A binder on a small folded domain must cover exposed nonpolar side chains while finding partners for the polar groups it takes out of water. Here a nanobody faced that problem on a lipoyl-binding domain-containing protein from Paenibacillus, at a surface of strands and loops where aromatic, aliphatic and charged residues lay side by side. All structures and outcomes were predictions of the interface and its quality, untested by experiment.

Target sequence: MGLQYDVTTPFAGTIERIFVSPGDPVEEGGVLFSLSAGGLTHAILAPVTGISGHMEVALGEYVISGMILTHIIEQAGEPEAEPEGEAP

Starting nanobody: EVQLVESGGGTVQPGGSLRLSCEVSGTSFRILIMGWDRQAPGKQRELVATITNTDVAQYADSVKGRFAISRDKDKNTVYLEMNNLKPEDTAVYYCDVLHSPRGSGVQYHSWGQGTQVTVSS

Predicted structure:
């Protein structure tokens, strides 16, 4: 199990689209969310490769700079092998 | 700065198929989201389909199951496969690209000139 990274927004705005579900694999630089601010779309990108956690925000929610949108459990680009018969 | 070159529009009979293409070119840019909007006469422009730089596709309800969006990463090209076309699909289709200059946090939207799709019996 790797490090947990917070995915935060650098911009205030309204959550327009969510492109990821909890448990999805994500790649560094991949688009996870879009926000609408003043009629402009901003994409929020994955800071690391890993597995997405729970969504901390919902569609249509207004967010401010620095708010956490989700978490990523970092992986080194391949699924980690877990001990057989155990769950995290 | 980016340039968009659209192709593939035309006239078909109901039930027919078309494939739209949009090639994005330019200097020092990174594609974030690509997609297609459409606008029929007298209607507001509507989102048809999008695909992210991680190949997550989303579709308008009116086209699900009939249209498929895909992209070619090496050519910065997005495609829209349109199957089982209906008269209500008649519209001008616009390529819609969200991109960022390399080395910048600023993001820009660019749209193509539009390509006409006409479905008539």
């Amino acid at each position: 199990m790797g490090l947990q990274y917070d995915v935060t927004t650098p911009f205030a705005g309204t959550i327009e689209r969510i492109f990821v579900s909890p448990g999805d694999p994500v790649e560094e630089g991949g688009v996870l969310f879009s926000l609408s601010a003043g009629g402009l779309t901003h994409a929020i990108l994955a800071p690391v490769t890993g597995i997405s956690g729970h969504m901390e925000v919902a569609l249509g929610e207004y967010v401010i700079s620095g708010m956490i949108l989700t978490h990523i459990i970092e992986q080194a680009g391949e699924p980690e092998a877990e001990p057989e018969g155990e769950a995290p | 700065e980016v340039q968009l070159v659209e192709s593939g529009g035309g006239t078909v009979q109901p039930g027919g198929s078309l494939r739209l293409s949009c090639e994005v070119s330019g200097t020092s840019f990174r594609i974030l989201i690509m997609g297609w909007d459409r606008q029929a006469p007298g209607k507001q422009r509507e989102l048809v389909a999008t695909i992210t730089n991680t190949d997550v596709a989303q579709y308008a309800d009116s086209v699900k199951g009939r249209f498929a969006i895909s992209r070619d990463k090496d050519k910065n090209t997005v495609y829209l496969e349109m199957n089982n076309l209906k008269p209500e699909d008649t519209a001008v289709y616009y390529c819609d690209v969200l991109h960022s200059p390399r080395g910048s946090g600023v993001q820009y939207h660019s749209w193509g000139q539009g390509t006409q799709v006409t479905v008539s019996s």

Residues were numbered sequentially along each chain, without an antibody numbering scheme. Every mutation was in the binder, and each mutant was made from and compared with the template, the best design up to that point. Initially, the binder's CDR1 and CDR2 loops met the target around Phe19 and Val31, with CDR2 also reaching Arg17, while CDR3 lay along the target's His42 and Ala43.

## Mutant 1: H109R

His109 in CDR3 only grazed the target's Thr41. With H109R, the design scored far above the start and became the template. Arg109 hydrogen-bonded to Thr41, probably helped by its greater reach. The gain came despite CDR2 losing a hydrogen bond from Thr50 to the target's Arg17 and a contact from Thr54 to its Gly30.

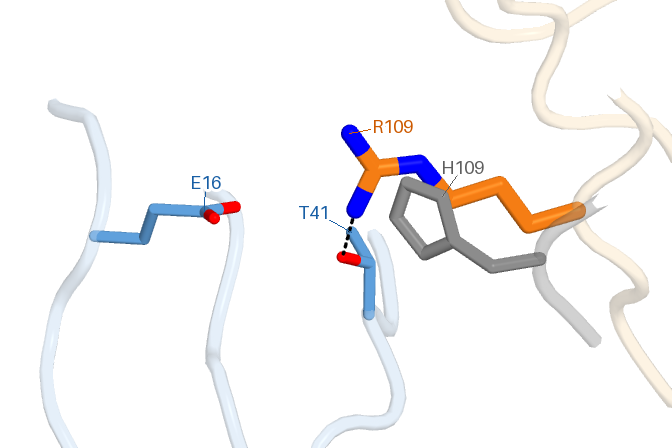
H109R near Glu16 and Thr41, with the old side chain in gray, the new one in orange and target residues in blue. The close-ups each come from a single predicted structure, whose polar contacts are dashed; the text goes by what most predictions agree on, which may be fewer bonds.

## Mutant 2: I33L, Q58N, R102Y

Ile33 in CDR1 rested on the target's Phe19 and Val31, and Arg102 in CDR3 on its terminal Pro88. Gln58 in CDR2 touched Phe19 and hydrogen-bonded to Arg17 and the Ile18 backbone. The mutant scored below the template. Leu33 kept both contacts, but Tyr102 had no steady partner. Asn58 still met Arg17 and Phe19 yet missed Ile18, suggesting that the shorter amide contributed to the decline.

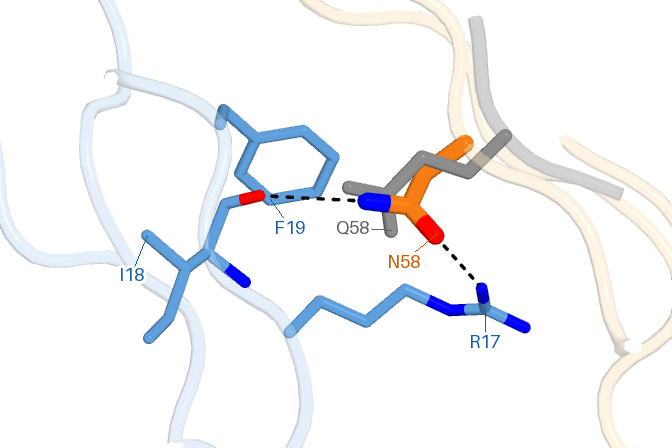
Q58N beside the target's Arg17, Ile18 and Phe19.

## Mutant 3: L32I, L98Q, R102M

Leu32 in CDR1 lay against the target's Leu45, Leu98 in CDR3 against Thr41 and Ala43, and Arg102 against Pro88. This combination scored far below the template and could not be placed reliably on the target. A polar glutamine on small nonpolar surfaces may have been costly, as may the altered branching at position 32.

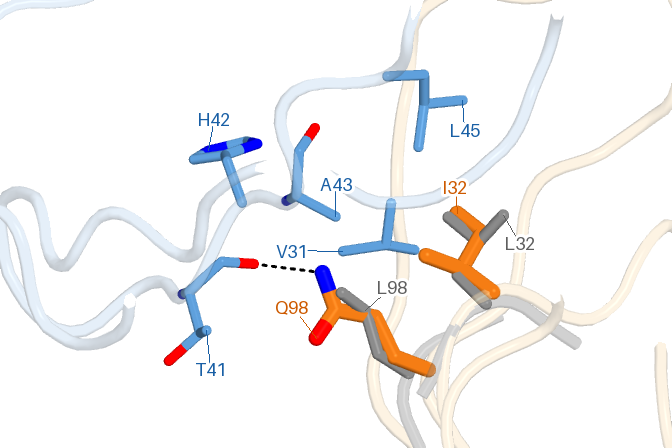
L98Q and L32I with the target's Val31, Thr41, His42, Ala43 and Leu45.

## Mutant 4: T52I

Thr52 in CDR2 sat on the target's Phe19 and Val31. Exchanging its hydroxyl for more hydrocarbon gave a mutant that scored below the template. Ile52 touched the same pair, so the contacts did not explain the loss.

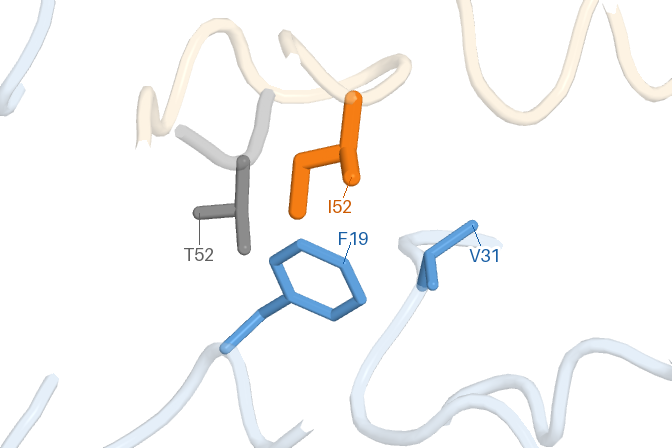
T52I against the target's Phe19 and Val31.

## Mutant 5: G26A, V56G, G105L

Val56 in CDR2 leaned on the target's Phe19, Gly105 in CDR3 brushed His42, and Gly26 in CDR1 had no lasting contact. The result scored far below the template. Gly56 scarcely reached Phe19, and neither Ala26 nor Leu105 engaged the target, although the binder's Gln58 gained packing on Arg17. Uncovering the aromatic ring was one plausible cost, and restricting two flexible glycine positions was another.

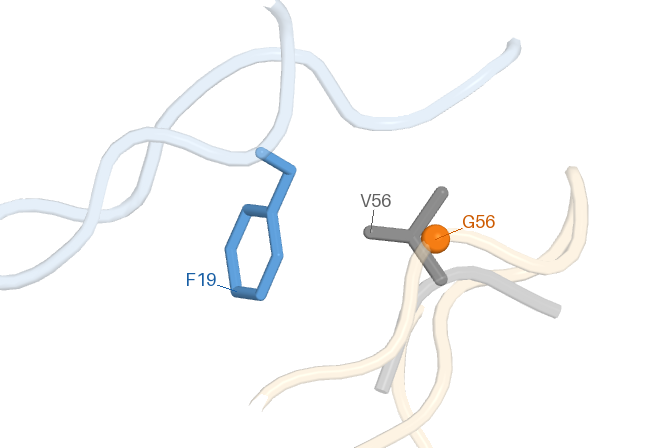
V56G beside the target's Phe19.

## Mutant 6: F29Y, N53R, R109L

Asn53 in CDR2 hydrogen-bonded to the target backbone at Gly29 and Val31. The binder's Arg109 bonded to Thr41, and its Phe29 in CDR1 skimmed Pro88. Together the mutations scored far below the template, leaving no dependable model of the complex. Leucine could not supply the side-chain bond to Thr41, and arginine was probably too long to replace a compact amide against the backbone.

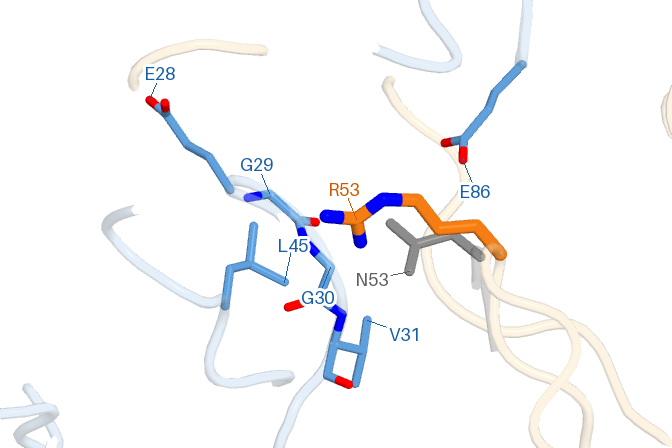
N53R, laid onto the template's pose, near the target's Glu28, Gly29, Gly30 and Val31.

## Mutant 7: Q58N, S104G, R109Q

Gln58 bridged the target's Arg17, Ile18 and Phe19, Arg109 bonded to Thr41, and Ser104 in CDR3 had no regular partner. This mutant scored below the template. Asn58 merely rested on Arg17, Gln109 hardly reached Thr41, and Gly104 stayed clear. Both shortened polar side chains had lost their hydrogen bonds, a likely source of the decline.

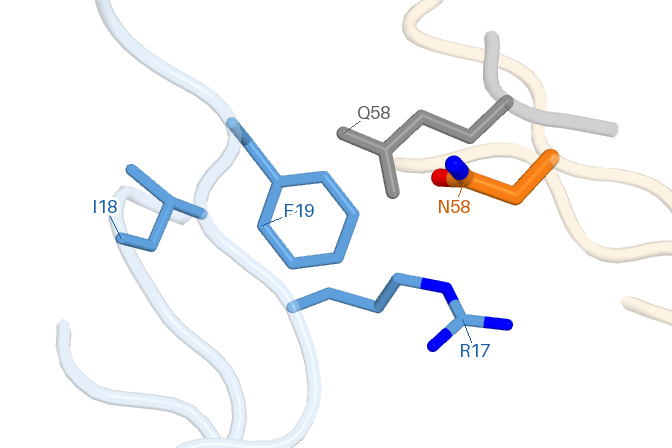
Q58N with the target's Arg17, Ile18 and Phe19.

## Mutant 8: G26N, L32D, G105L

Of these binder residues, only Leu32 made a substantial contact, with the target's Leu45; Gly105 grazed His42 and Gly26 was free. The design scored far below the template, and its placement was uncertain. A carboxylate beside a leucine would shed water without gaining a partner, making L32D a suspect, though G105L had also appeared in mutant 5.

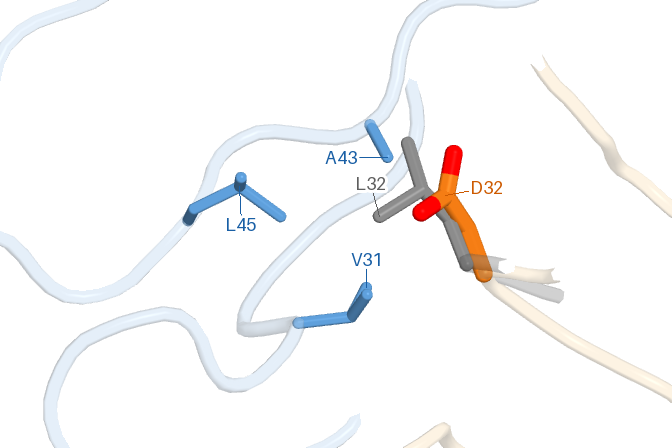
L32D near the target's Val31, Ala43 and Leu45.

## Mutant 9: F29I, R102I, S104E

The binder's Phe29 lightly touched the target's Pro88, Arg102 packed against it, and Ser104 had no stable contact. Scoring far below the template, this mutant adopted a different pose, in which none of the new residues held the target. Altered loop conformations may have been responsible, but the contacts gave no clear cause.

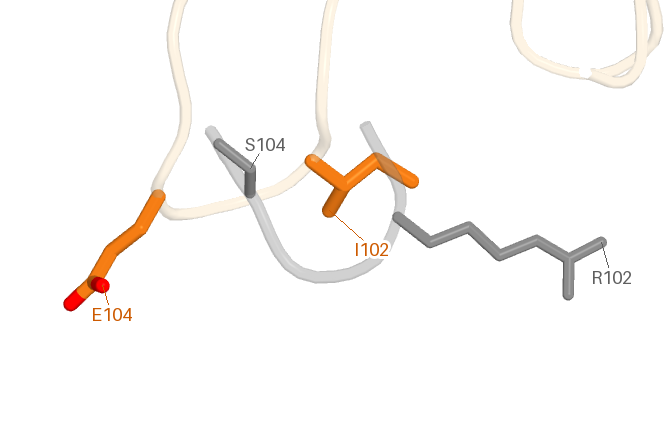
R102I and S104E, with the old binder laid onto the new pose and no target residue close enough to draw.

## Mutant 10: T52I, R102L, Q107H

Thr52 covered the target's Phe19 and Val31, and Arg102 touched Pro88. Gln107 in CDR3 lay along His42 and Ala43, bonding to the Ala43 backbone. The mutant scored above the template and replaced it, carrying all three mutations forward.

His107 preserved the glutamine's contacts and added a hydrogen bond to the target's His42, while Arg109 gained a salt bridge to Glu16. Ile52 kept its two partners, Leu102 had none, and Val56 left Phe19. Because T52I alone had been unfavorable, the new polar contacts were the likelier explanation, although Q107H was never tested alone.

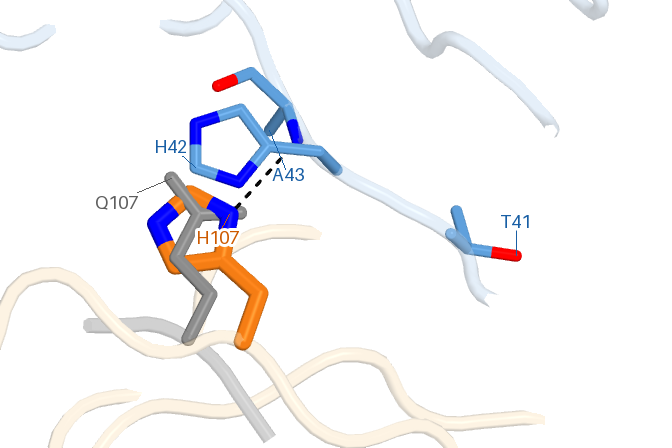
Q107H alongside the target's Thr41, His42 and Ala43.

## Mutant 11: L32F, I52N, T54A

Leu32 contacted the target's Leu45, Ile52 its Phe19 and Val31, and Thr54 in CDR2 its Glu27. These mutations scored far below the template and yielded no trustworthy pose. Phenylalanine may have crowded Leu45, while asparagine lacked the branched, methyl-bearing shape that threonine and isoleucine had both offered Phe19 and Val31.

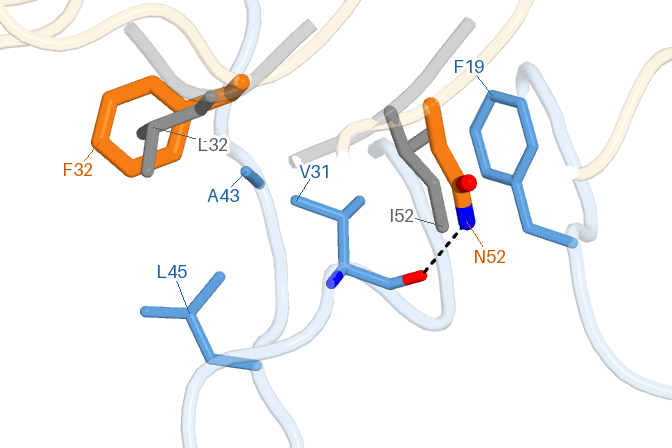
L32F and I52N with the target's Phe19, Val31, Ala43 and Leu45.

## Mutant 12: G105T

Gly105 made only glancing contact with the target's His42. The threonine mutant scored about level with the template, which was retained. Thr105 touched His42 just as lightly, suggesting that this peripheral position could accept a small side chain without benefiting from it.

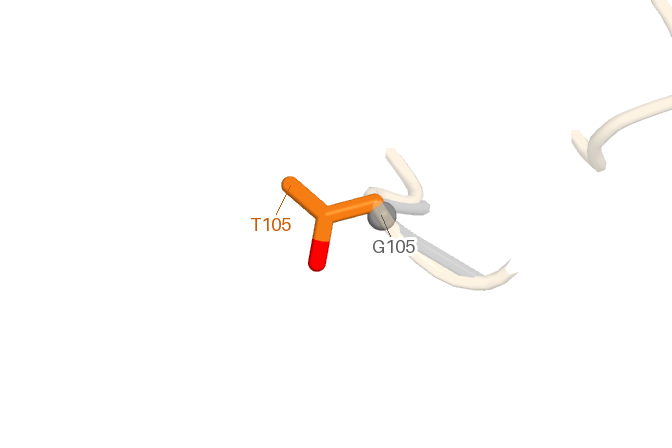
G105T, with no target residue close enough to draw.

## Mutant 13: T50I, Q58W, R109K

Thr50 in CDR2 brushed the target's Arg17 and Phe19, Gln58 bonded to the Ile18 backbone and touched Phe19, and Arg109 engaged Glu16 and Thr41. The combination scored below the template. Ile50 packed on Phe19 and Trp58 on Arg17, but the Ile18 bond disappeared and the binder's Ile33 left Phe19. Lys109 lost the salt bridge and only grazed Thr41, suggesting that positive charge alone could not replace arginine's broad guanidinium group.

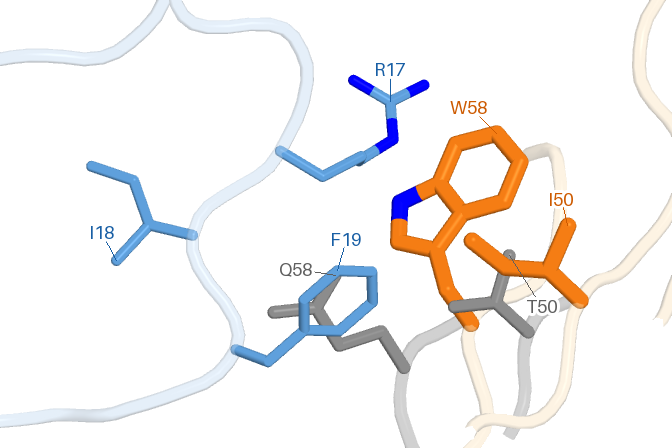
Q58W and T50I near the target's Arg17, Ile18 and Phe19.

## Mutant 14: R30F, I33V, Q58F

The binder's Arg30 in CDR1 skimmed the target's Leu45, Ile33 covered Phe19 and Val31, and Gln58 met Ile18 and Phe19. This design scored far below the template, and its pose shifted. Val33 kept both partners, Phe58 retained only Phe19, and Phe30 made no steady contact. The binder's Asp37 and Asp96 formed salt bridges with Arg17, and Leu32 reached Val31. These gains apparently failed to offset lost hydrogen bonds to the target's Ile18, His42 and Thr41.

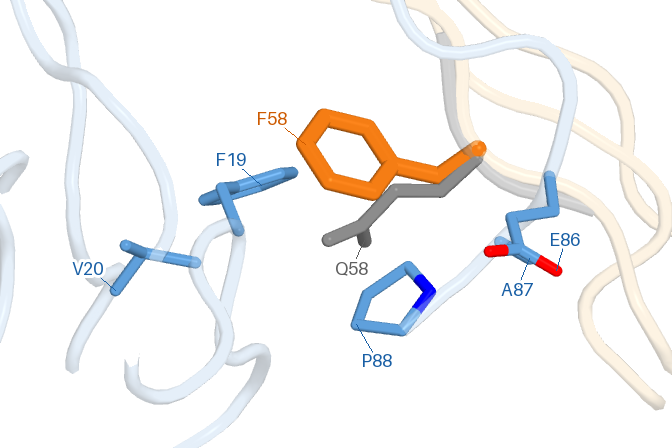
Q58F, with the old binder laid onto the new pose, near the target's Phe19, Val20 and Pro88.

## Mutant 15: T50V, I52D, L98I

Thr50 lay just within reach of the target's Arg17 and Phe19, Ile52 sat on Phe19 and Val31, and Leu98 on Thr41 and Ala43. The mutant scored far below the template, with no convincing docked arrangement. Burying aspartate against nonpolar residues was the most evident liability, though the two subtler changes could also have contributed.

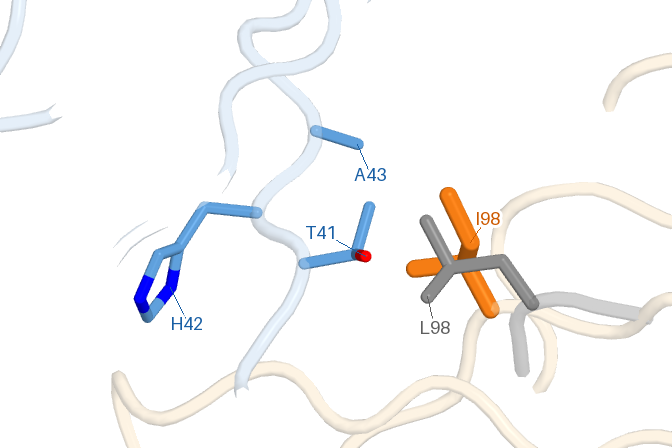
L98I beside the target's Thr41, His42 and Ala43.

## Mutant 16: A57T, H99W, Y108H

Ala57 in CDR2 and His99 and Tyr108 in CDR3 had no persistent contact with the target. Their joint replacement scored above the template and was carried forward. The new residues also stayed off the target, but Thr50 and Gln58 both regained hydrogen bonds to its Arg17, and Thr50 packed on Phe19. Since each mutation adjoined a contact residue, the set may have acted by positioning its neighbors.

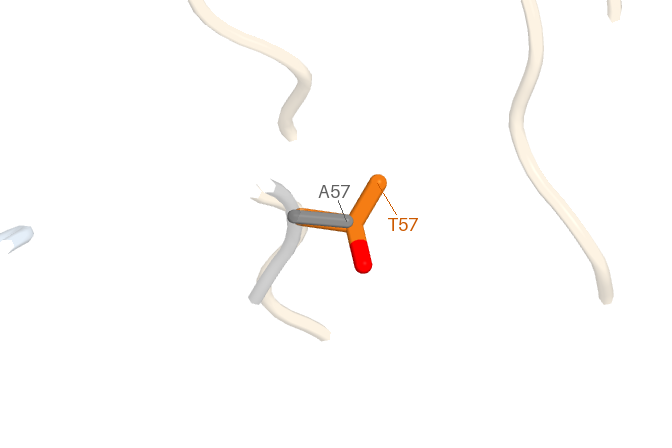
A57T, with no target residue near enough to be shown.

## Mutant 17: Q58N

Gln58 now packed on the target's Arg17 and Phe19 and hydrogen-bonded to Arg17 and the Ile18 backbone. Shortened by one methylene, it gave a mutant that scored far below the template. Asn58 only brushed Phe19, and the binder's Thr50 also lost its bond to Arg17. Asparagine had missed Ile18 in every mutant that carried it, pointing to a need for glutamine's length.

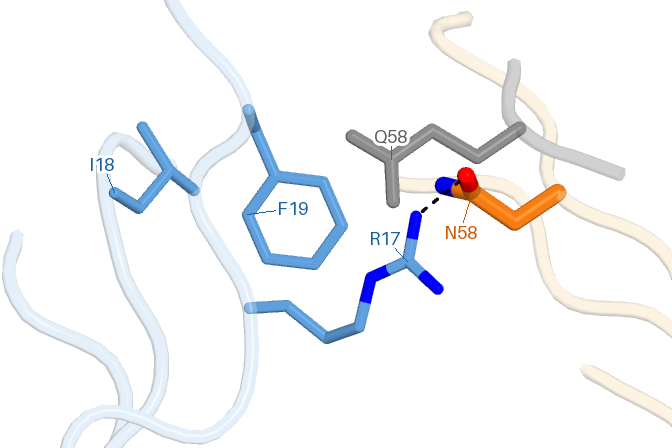
Q58N next to the target's Arg17, Ile18 and Phe19.

## Mutant 18: I33Q

Ile33 still lay across the target's Phe19 and Val31. The glutamine mutant scored far below the template and had no reliable pose. Leucine and valine had both preserved these contacts, so the likely problem was a polar amide on a hydrophobic patch.

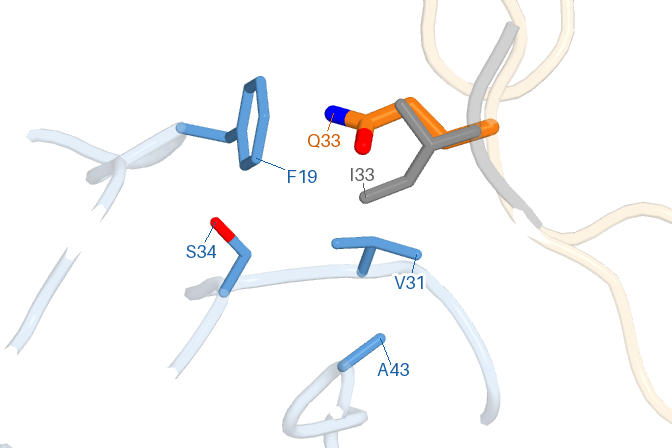
I33Q, laid onto the template's pose, with the target's Phe19, Val31, Ser34 and Ala43.

## The final design and the site's preferences

Mutant 16 was the best design overall, scoring far above the start with a confidently predicted interface. It carried T52I, A57T, H99W, R102L, Q107H, Y108H and H109R.

Final nanobody: EVQLVESGGGTVQPGGSLRLSCEVSGTSFRILIMGWDRQAPGKQRELVATIINTDVTQYADSVKGRFAISRDKDKNTVYLEMNNLKPEDTAVYYCDVLWSPLGSGVHHRSWGQGTQVTVSS

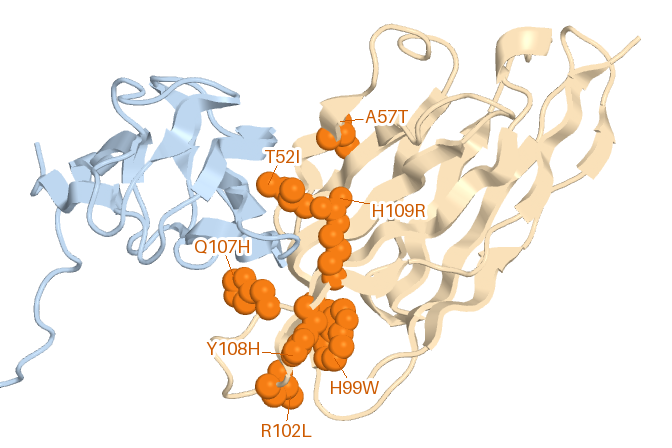
The final complex, with the target in pale blue, the binder in pale orange and side chains that differ from the start as orange spheres.

The predictions favored a nonpolar center, with the target's Phe19 and Val31 covered by Ile33 and a branched residue at binder position 52, either threonine or isoleucine. Leu98 covered the target's Thr41 and Ala43. Every mutant that replaced Leu98 or Leu32 fared poorly, though always alongside other changes.

Around this center, the models favored polar side chains of the right length. On one side, Gln58 reached the target's Arg17 and Ile18 backbone, supported by Thr50 and framework Leu47 at Arg17. On the other, His107 paired with the target's His42 and Ala43 backbone, and Arg109 spanned its Glu16 and Thr41. The compact Asn53 held the target backbone at Gly29 and Val31.

The clearest changes to avoid, each tested alone, were a polar amide at position 33 and a shorter one at 58. Combined mutations also argued against acids at 32 or 52, aromatic rings at 58, and replacing Arg109, even with lysine.